# Substitutions in an antibody Fv against a DUF2442 protein

The target was a DUF2442 domain-containing protein from Rhizobiaceae.

Target sequence: MIEHLDNMRPVDLLCDDDLLHVELTDGRIVSVPVWWYPPLQEAMPVERNNVEFMPSSIHWPDIDLDVTVVSMLLGKQASGVRPLDALGKMQMGTRQ

Starting Fv, numbered sequentially along each chain: VH: EVQLVESGGGLVQPGGSLRLSCAASGFTISSYLMNWVRQAPGKGLEWVSWIGGSTGRKYYADSVKGRFTISRDNAKNSLSLQMNSLRDEDTAVYYCARLEISSSEYKLDVWGQGTTVTVSS VL: DIQMTQSPSSVSASVGDRVTITCRASQGVSKYLAWYQQKPGKAPKFLIYAASNLQSGVPSRFSGSGSGTDFTLTISSLQPEDFATYYCLQQYDVPLTFGGGTKVEIK

A model of the two together, with the target as the first chain:
Amino acid sequence: MIEHLDNMRPVDLLCDDDLLHVELTDGRIVSVPVWWYPPLQEAMPVERNNVEFMPSSIHWPDIDLDVTVVSMLLGKQASGVRPLDALGKMQMGTRQ
Amino acid sequence: EVQLVESGGGLVQPGGSLRLSCAASGFTISSYLMNWVRQAPGKGLEWVSWIGGSTGRKYYADSVKGRFTISRDNAKNSLSLQMNSLRDEDTAVYYCARLEISSSEYKLDVWGQGTTVTVSS
Amino acid sequence: DIQMTQSPSSVSASVGDRVTITCRASQGVSKYLAWYQQKPGKAPKFLIYAASNLQSGVPSRFSGSGSGTDFTLTISSLQPEDFATYYCLQQYDVPLTFGGGTKVEIK
Repeated sequence: MIEHLDNMRPVDLLCDDDLLHVELTDGRIVSVPVWWYPPLQEAMPVERNNVEFMPSSIHWPDIDLDVTVVSMLLGKQASGVRPLDALGKMQMGTRQ
Repeated sequence: EVQLVESGGGLVQPGGSLRLSCAASGFTISSYLMNWVRQAPGKGLEWVSWIGGSTGRKYYADSVKGRFTISRDNAKNSLSLQMNSLRDEDTAVYYCARLEISSSEYKLDVWGQGTTVTVSS
Repeated sequence: DIQMTQSPSSVSASVGDRVTITCRASQGVSKYLAWYQQKPGKAPKFLIYAASNLQSGVPSRFSGSGSGTDFTLTISSLQPEDFATYYCLQQYDVPLTFGGGTKVEIK
């Protein structure tokens, strides 16, 4: 048995400045902070969205990063350190 | 106070080598992308190289690839640029600059004063 | 490589004038465009990031606009300290590339 459910295959992705958004085959969108993954955080904008979808994971060839769907759901593989301003974004509520 | 101070510039013959250093104070270089940018006399700015803060990924402009090596020493909080096989076109003021990427904002916000490299026979 | 074409290369202007500087990218760079000011013998000074956001401490007479390939820096009322060379920088892809610069001079 693979570690993901049959309908948990990643099929689409959008990485913005703050969040990595991944759409699964069952229609869920899983969103995690970019700062969880230092290679993604330090990547150029063009590199962040250049991906290969695997049955249970996502590969970024330009930055040699692999993230499993299960790890996103459980918060495993996250090796980044929360930036000081990440907490402040929610409290500010609007543009700086 | 946040500060970057470059050193190691000088006069060198074509084919020679130099090592530039950049001492950082007021912040930890491993938390930023650190960059070298150069400016030839009377010319515009040219990005040379950067090194990732936590990842250590390195990138080089094509004009210097294979000849220059960027590195950092986290214990000394310093950035270095080893320049080999120097050419006349490498004559420039060399700036170190930090790239802030927290919350994915891209800011080359702090620059050093520059150090001058002159390559001539 | 993404080429940045900056215009004009120079402009003569008087204190109080509105000055507009443009940058055009050879391919889309989204919002990842910054503006810098440089005076002779000095390091560049950071002005604007993400096309339109003013860095802290930068006077409100500076503004940036644009997305994709076409970007503008505007100085709404030129002051004596604004006579300098201005550069755009794209930060979308490596290598990072600057525009050729625009020198703003006293008329």

All structures and binding effects described here were computed, and none should be taken as an experimental measurement.

Variant 1. VH S54T changed a CDR-H2 serine that hydrogen-bonded to target E42 through both its backbone and its side chain. The predicted stability of the complex was essentially unchanged, and the starting design was kept. Threonine retained the backbone bond and lay against target P38, but lost the side-chain bond. The added packing may have roughly offset that loss.

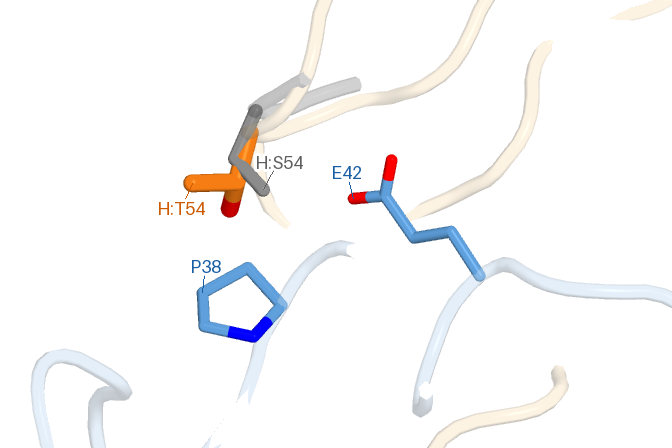
VH S54T beside target P38 and E42, with the old side chain in gray, the new one in orange and target residues in blue. In every panel, a dashed line is a polar contact in that particular model; some don't hold up in repeat predictions, and the text doesn't count them.

Variant 2. VH G52R + VH S102L replaced a CDR-H2 glycine that grazed target E42 and a CDR-H3 serine in marginal contact with target Q41 and P83. The pair was predicted to destabilize the complex severely. No reliable binding pose emerged, so new contacts could not be assigned. Arginine may have crowded the loop around target E42, although the leucine could also have contributed.

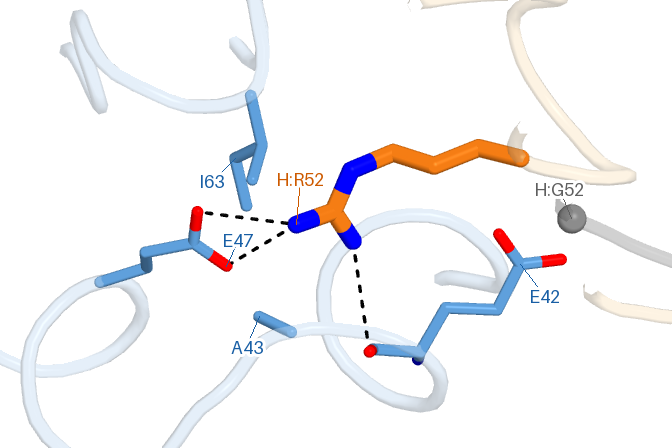
VH G52R with target E42, A43, E47 and I63.

Variant 3. In VH G53N + VL D93I, the original glycine made a backbone hydrogen bond to target E42, and the CDR-L3 aspartate rested against target V46. A large destabilization was predicted, and the Fv could not be placed with confidence. Glycine permits backbone shapes that other residues adopt less easily, while aspartate suits a partly solvated site. Losing either property might have mattered.

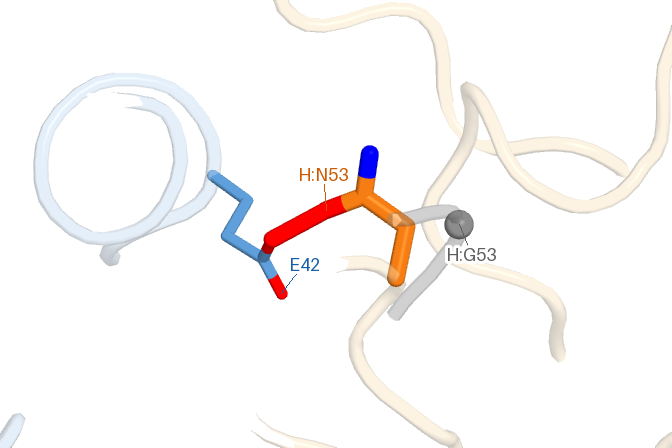
VH G53N with target E42.

Variant 4. VH T55L + VL D93L replaced a CDR-H2 threonine that contacted target P38, P39 and E42, and the aspartate beside target V46. The threonine also hydrogen-bonded to E42 through its backbone and hydroxyl. This variant was predicted to destabilize the complex strongly, leaving its pose uncertain. Leucine has no hydroxyl to offer a carboxylate, a plausible cost that could not be separated from the VL substitution.

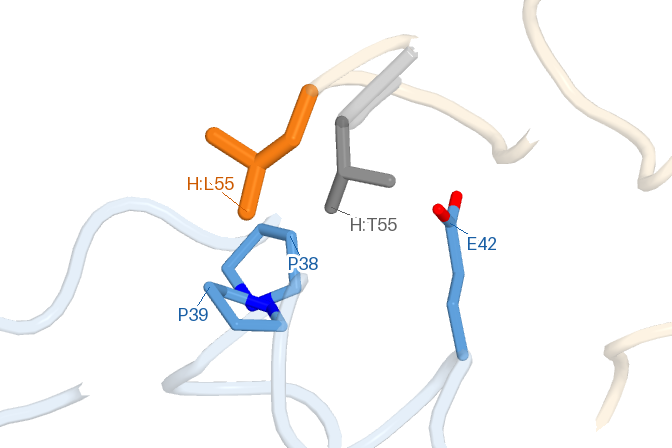
VH T55L with target P38, P39 and E42, the variant overlaid on the earlier design's pose.

Variant 5. VH G53R + VL D93I again altered the glycine whose backbone bonded to target E42 and the aspartate touching target V46. The modelled complex was far less stable than the starting one and had no dependable pose. A positive charge near the glutamate was evidently not enough in this pairing. Variants 3 to 5 all made VL D93 hydrophobic, but each also altered CDR-H2, so the cause remained ambiguous.

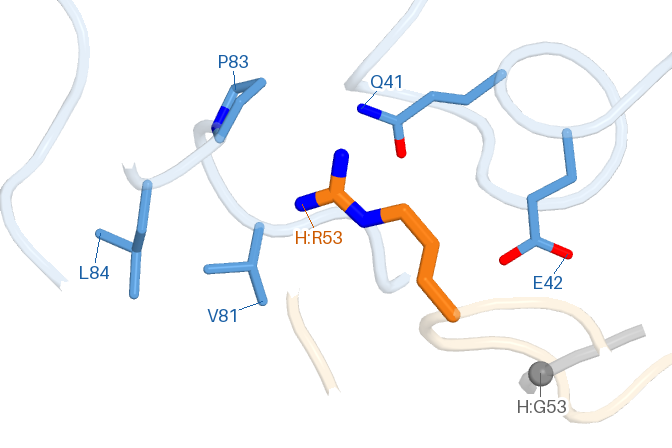
VH G53R with target Q41, E42, V81, P83 and L84.

Variant 6. VH R57G + VL K31L replaced two basic residues. The CDR-H2 arginine formed a salt bridge with target E47, bonded to the backbone of target D62 and touched target I63, while the CDR-L1 lysine paired with target D17. The substitutions were predicted to destabilize the complex greatly, and no trustworthy pose was obtained. Removing positive charge opposite an acidic surface was a likely cause, though each position's share was unknown.

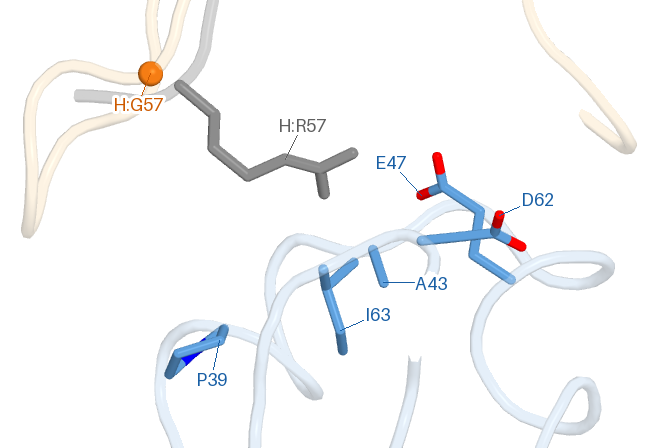
VH R57G with target P39, A43, E47, D62 and I63, the variant overlaid on the earlier design's pose.

Variant 7. VH I101S changed a CDR-H3 isoleucine that lay against target Q41 and E42. It was predicted to leave stability about the same, so the starting Fv remained the best design so far. Serine hydrogen-bonded to the backbone of target Q41, and its own backbone bonded to target R48, while VL Y32 lost its contacts with target D17. The new polar interactions appeared to balance what was given up.

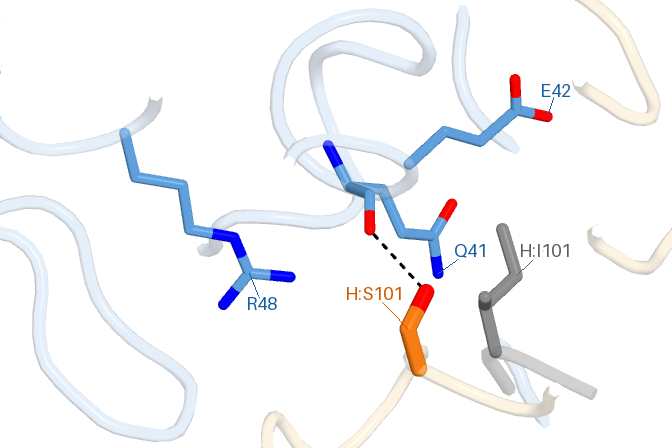
VH I101S with target Q41, E42 and R48.

Variant 8. VH S103G changed a CDR-H3 serine that only brushed target D17, D18, P83 and K89. The substitution was predicted to stabilize the complex, and this became the best design so far. The glycine backbone hydrogen-bonded to target D18 and R48, and neighbouring VH S104 gained backbone and side-chain bonds to target D17. VL Y32 lost contact with D17, as did VH R57 with target I63. Removing the side chain probably let the loop bring its backbone closer to these charged residues.

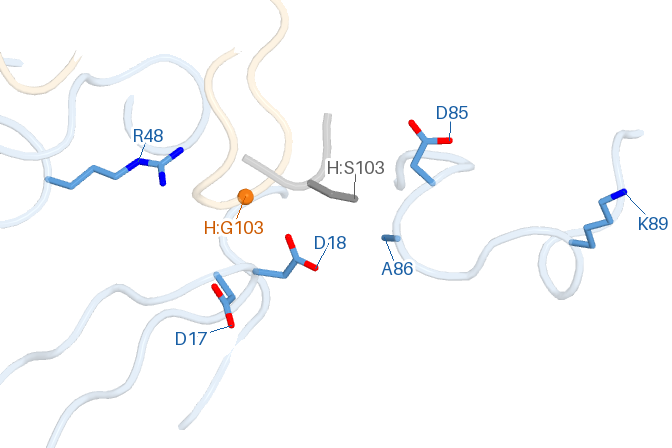
VH S103G with target D17, D18, R48, D85, A86 and K89.

Variant 9. VH Y106L was made with VH S103G carried forward. The CDR-H3 tyrosine had covered target M44 and P45 and hydrogen-bonded to target R48 and the backbone of target A43. The prediction was a large loss of stability. Leucine kept only the M44 contact, and VH G103 lost its bond to target D18. Renewed packing by VH R57 and VL L96 did not compensate, suggesting that the site needed the reach of the ring, its hydroxyl, or both.

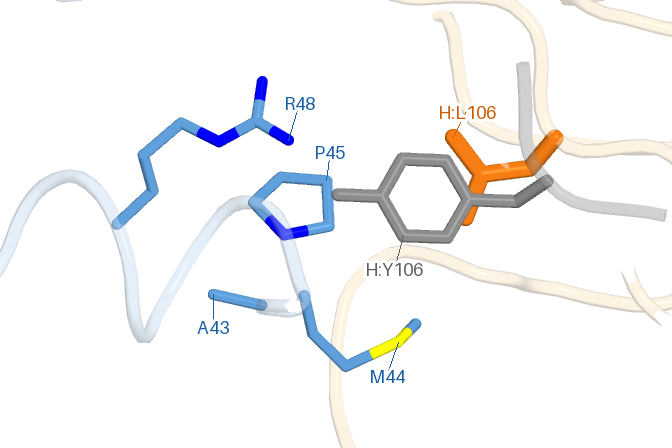
VH Y106L with target A43, M44, P45 and R48.

Variant 10. VH G53H replaced the glycine whose backbone bonded to target E42, this time with no accompanying substitution. It was predicted to destabilize the complex and was dropped. Histidine preserved the backbone bond and leaned on E42, and VH R57 again touched target I63, but VH S54 lost its side-chain bond to E42. A side chain here may have disturbed the loop's fit around the glutamate, which would also be consistent with variants 3 and 5.

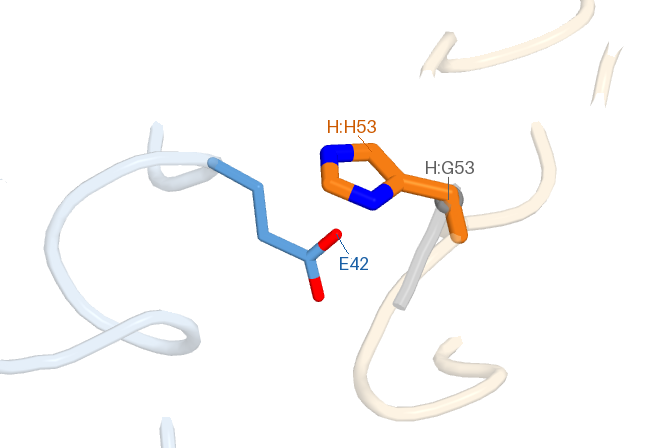
VH G53H with target E42.

Variant 11. VH I101Y + VH Y106F altered the isoleucine resting on target E42 and the tyrosine engaging target A43, M44, P45 and R48. The computed complex was less stable than that of the best design so far. VH Y101 contacted target Q41 and hydrogen-bonded to E42, but VH F106 made only glancing contacts, and the backbone bonds from VH G103 and VH S104 disappeared. Together with variant 9, this pointed to the VH Y106 hydroxyl as an anchor for CDR-H3, although the bulkier VH Y101 could also have shifted the loop.

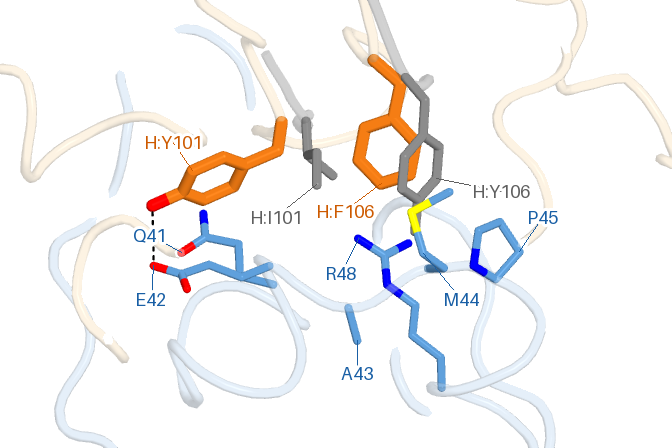
VH I101Y + VH Y106F with target Q41, E42, A43, M44, P45 and R48.

Variant 12. VH S104D changed the serine that sat against target D17 and bonded to it through backbone and side chain. No appreciable change in stability was predicted, and the best design so far stood. Aspartate only skirted target D17 and R48, and the salt bridge from VL K31 to D17 was lost. Repulsion between the acids could account for the separation, but the contacts did not explain why it cost so little.

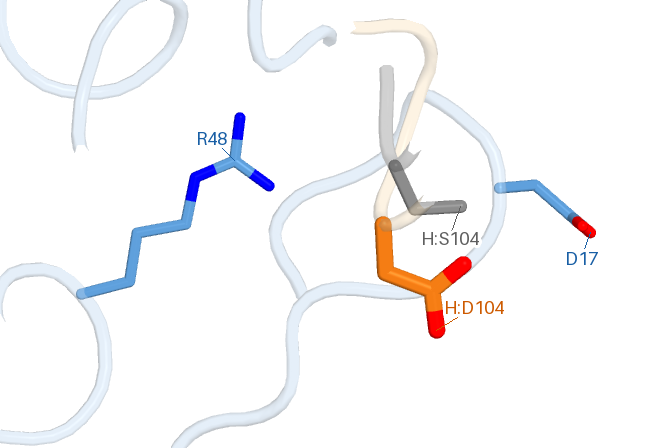
VH S104D with target D17 and R48.

Variant 13. VL Y32D + VL V94L replaced a CDR-L1 tyrosine lying against target P45 and a CDR-L3 valine that scarcely reached target M44. Together they were predicted to destabilize the complex. VL L94 and VL L96 now packed against M44, but the aspartate hardly reached P45, and target D17 lost its salt bridge to VL K31 and its side-chain bond from VH S104. Exchanging a ring for a negative charge near D17 may have outweighed the added packing.

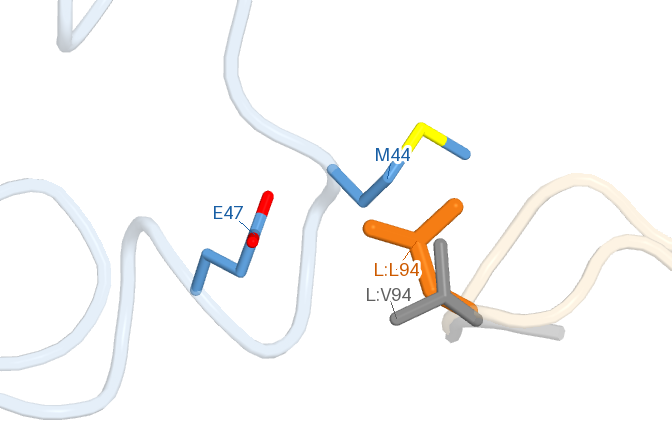
VL V94L with target M44 and E47.

Variant 14. VH G52R + VH S104N changed the glycine at the edge of target E42 and the serine bonded to target D17. Predicted stability fell sharply, and the binding pose could not be established. The result echoed variant 2, which shared VH G52R. Since VH position 104 had tolerated the similarly sized aspartate, crowding by arginine was the likelier cause, though it was never tested alone.

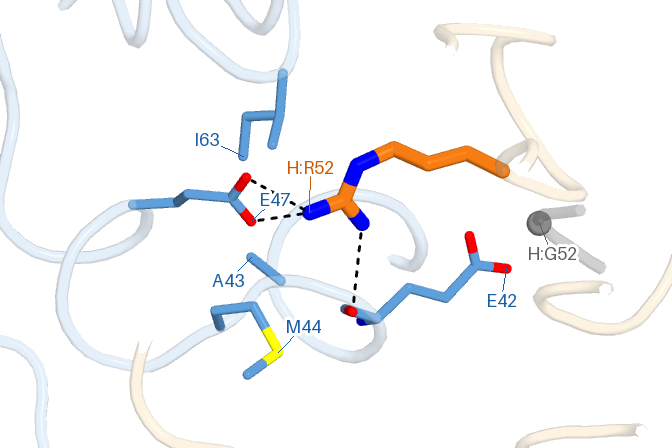
VH G52R with target E42, A43, M44, E47 and I63.

Variant 15. VH G103H + VH S104R replaced the glycine bonded to target D18 and R48 and the serine bonded to target D17. The combination was predicted to destabilize the complex. Histidine touched target D85 and bonded to target Q91, while arginine formed a salt bridge with D18. However, the loop's earlier bonds were gone, and VH Y106 lost its hold on target A43 and M44. The larger residues seemed to gain their contacts by displacing more valuable ones.

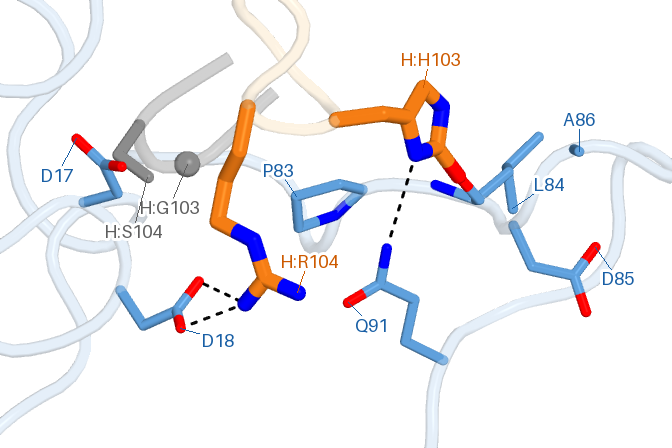
VH G103H + VH S104R with target D17, D18, P83, L84, D85, A86 and Q91, the old binder overlaid on the new pose.

Variant 16. VH S104D + VL P95S changed the serine bonded to target D17 and a CDR-L3 proline with no consistent target contact. The pair was predicted to stabilize the complex, and both substitutions were carried forward. Aspartate only grazed target C15, D16 and R48, and the new serine made no lasting contact. Elsewhere, VH L99 met target M44, VL V94 met target E47 and VL Y92 hydrogen-bonded to target N49, while VL K31 lost its salt bridge and VL D93 left target V46. Because VH S104D alone had been neutral, the gain probably came from VL P95S or the combination, perhaps because releasing the proline's backbone constraint let CDR-L3 settle differently.

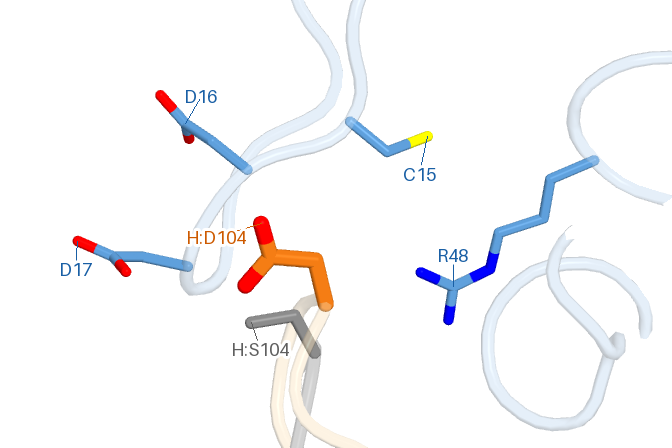
VH S104D with target C15, D16, D17 and R48.

Variant 17. VL Y92I + VL V94Y replaced a tyrosine that covered target P45 and V46 and bonded to target N49, and a valine touching target M44 and E47. Relative to the best design so far, this was predicted to destabilize the complex. Isoleucine retained the packing and a backbone bond to V46, but not the bond to N49. VL Y94 made little contact, and VH W50 no longer rested on M44. The missing hydroxyl, an oversized ring near M44, or both could have been responsible.

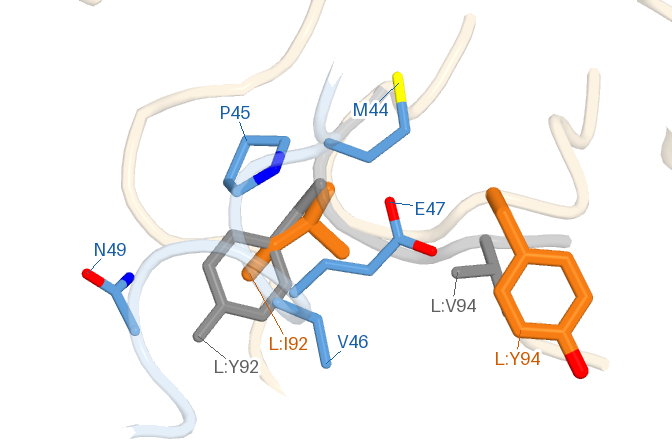
VL Y92I + VL V94Y with target M44, P45, V46, E47 and N49.

The best design overall was variant 16, carrying VH S103G + VH S104D + VL P95S. Its complex was predicted to be much more stable than the starting one, with moderate confidence in the modelled interface.

Final Fv: VH: EVQLVESGGGLVQPGGSLRLSCAASGFTISSYLMNWVRQAPGKGLEWVSWIGGSTGRKYYADSVKGRFTISRDNAKNSLSLQMNSLRDEDTAVYYCARLEISGDEYKLDVWGQGTTVTVSS VL: DIQMTQSPSSVSASVGDRVTITCRASQGVSKYLAWYQQKPGKAPKFLIYAASNLQSGVPSRFSGSGSGTDFTLTISSLQPEDFATYYCLQQYDVSLTFGGGTKVEIK

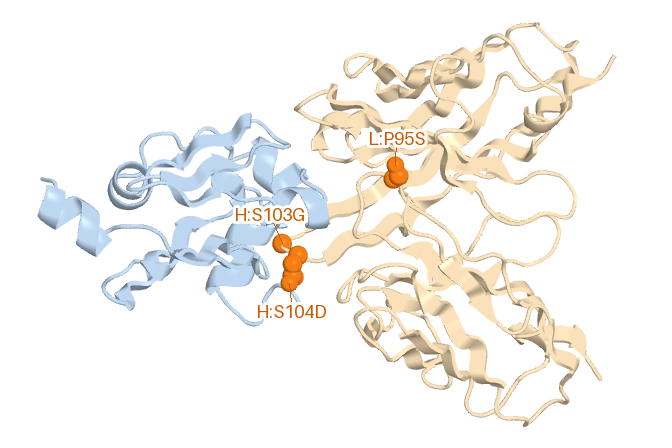
The whole final complex, with the target in pale blue, the binder in pale orange and side chains that differ from the start as orange spheres.

The predictions favored a binder that surrounded the target stretch from E42 to N49. In CDR-H2, small residues held target E42 through the backbone of VH G53 and the backbones and hydroxyls of VH S54 and VH T55, while VH R57 and VH Y59 offered a positive charge and a hydrogen bond to target E47. Target M44, P45 and V46 were matched by aromatic and aliphatic side chains, namely VH W50, VH L99, VH Y106, VL Y32, VL Y92 and VL V94. Tyrosine combined packing with hydrogen bonding at VL 92 and at VH 106, where the evidence for it was strongest. Loop freedom also appeared useful, with glycine favored at VH 103 and serine at VL 95 in the company of VH D104.

The predictions tolerated threonine at VH 54, serine at VH 101 and the loss of bonds to target D17. They disfavored added bulk at VH 53 and replacement of VH Y106. On the less certain evidence of paired substitutions, they also argued against large residues at VH 52, VH 103 and VL 94, an acid at VL 32, hydrophobic replacements for VH T55 and VL D93, and removing the charges of VH R57 and VL K31 together.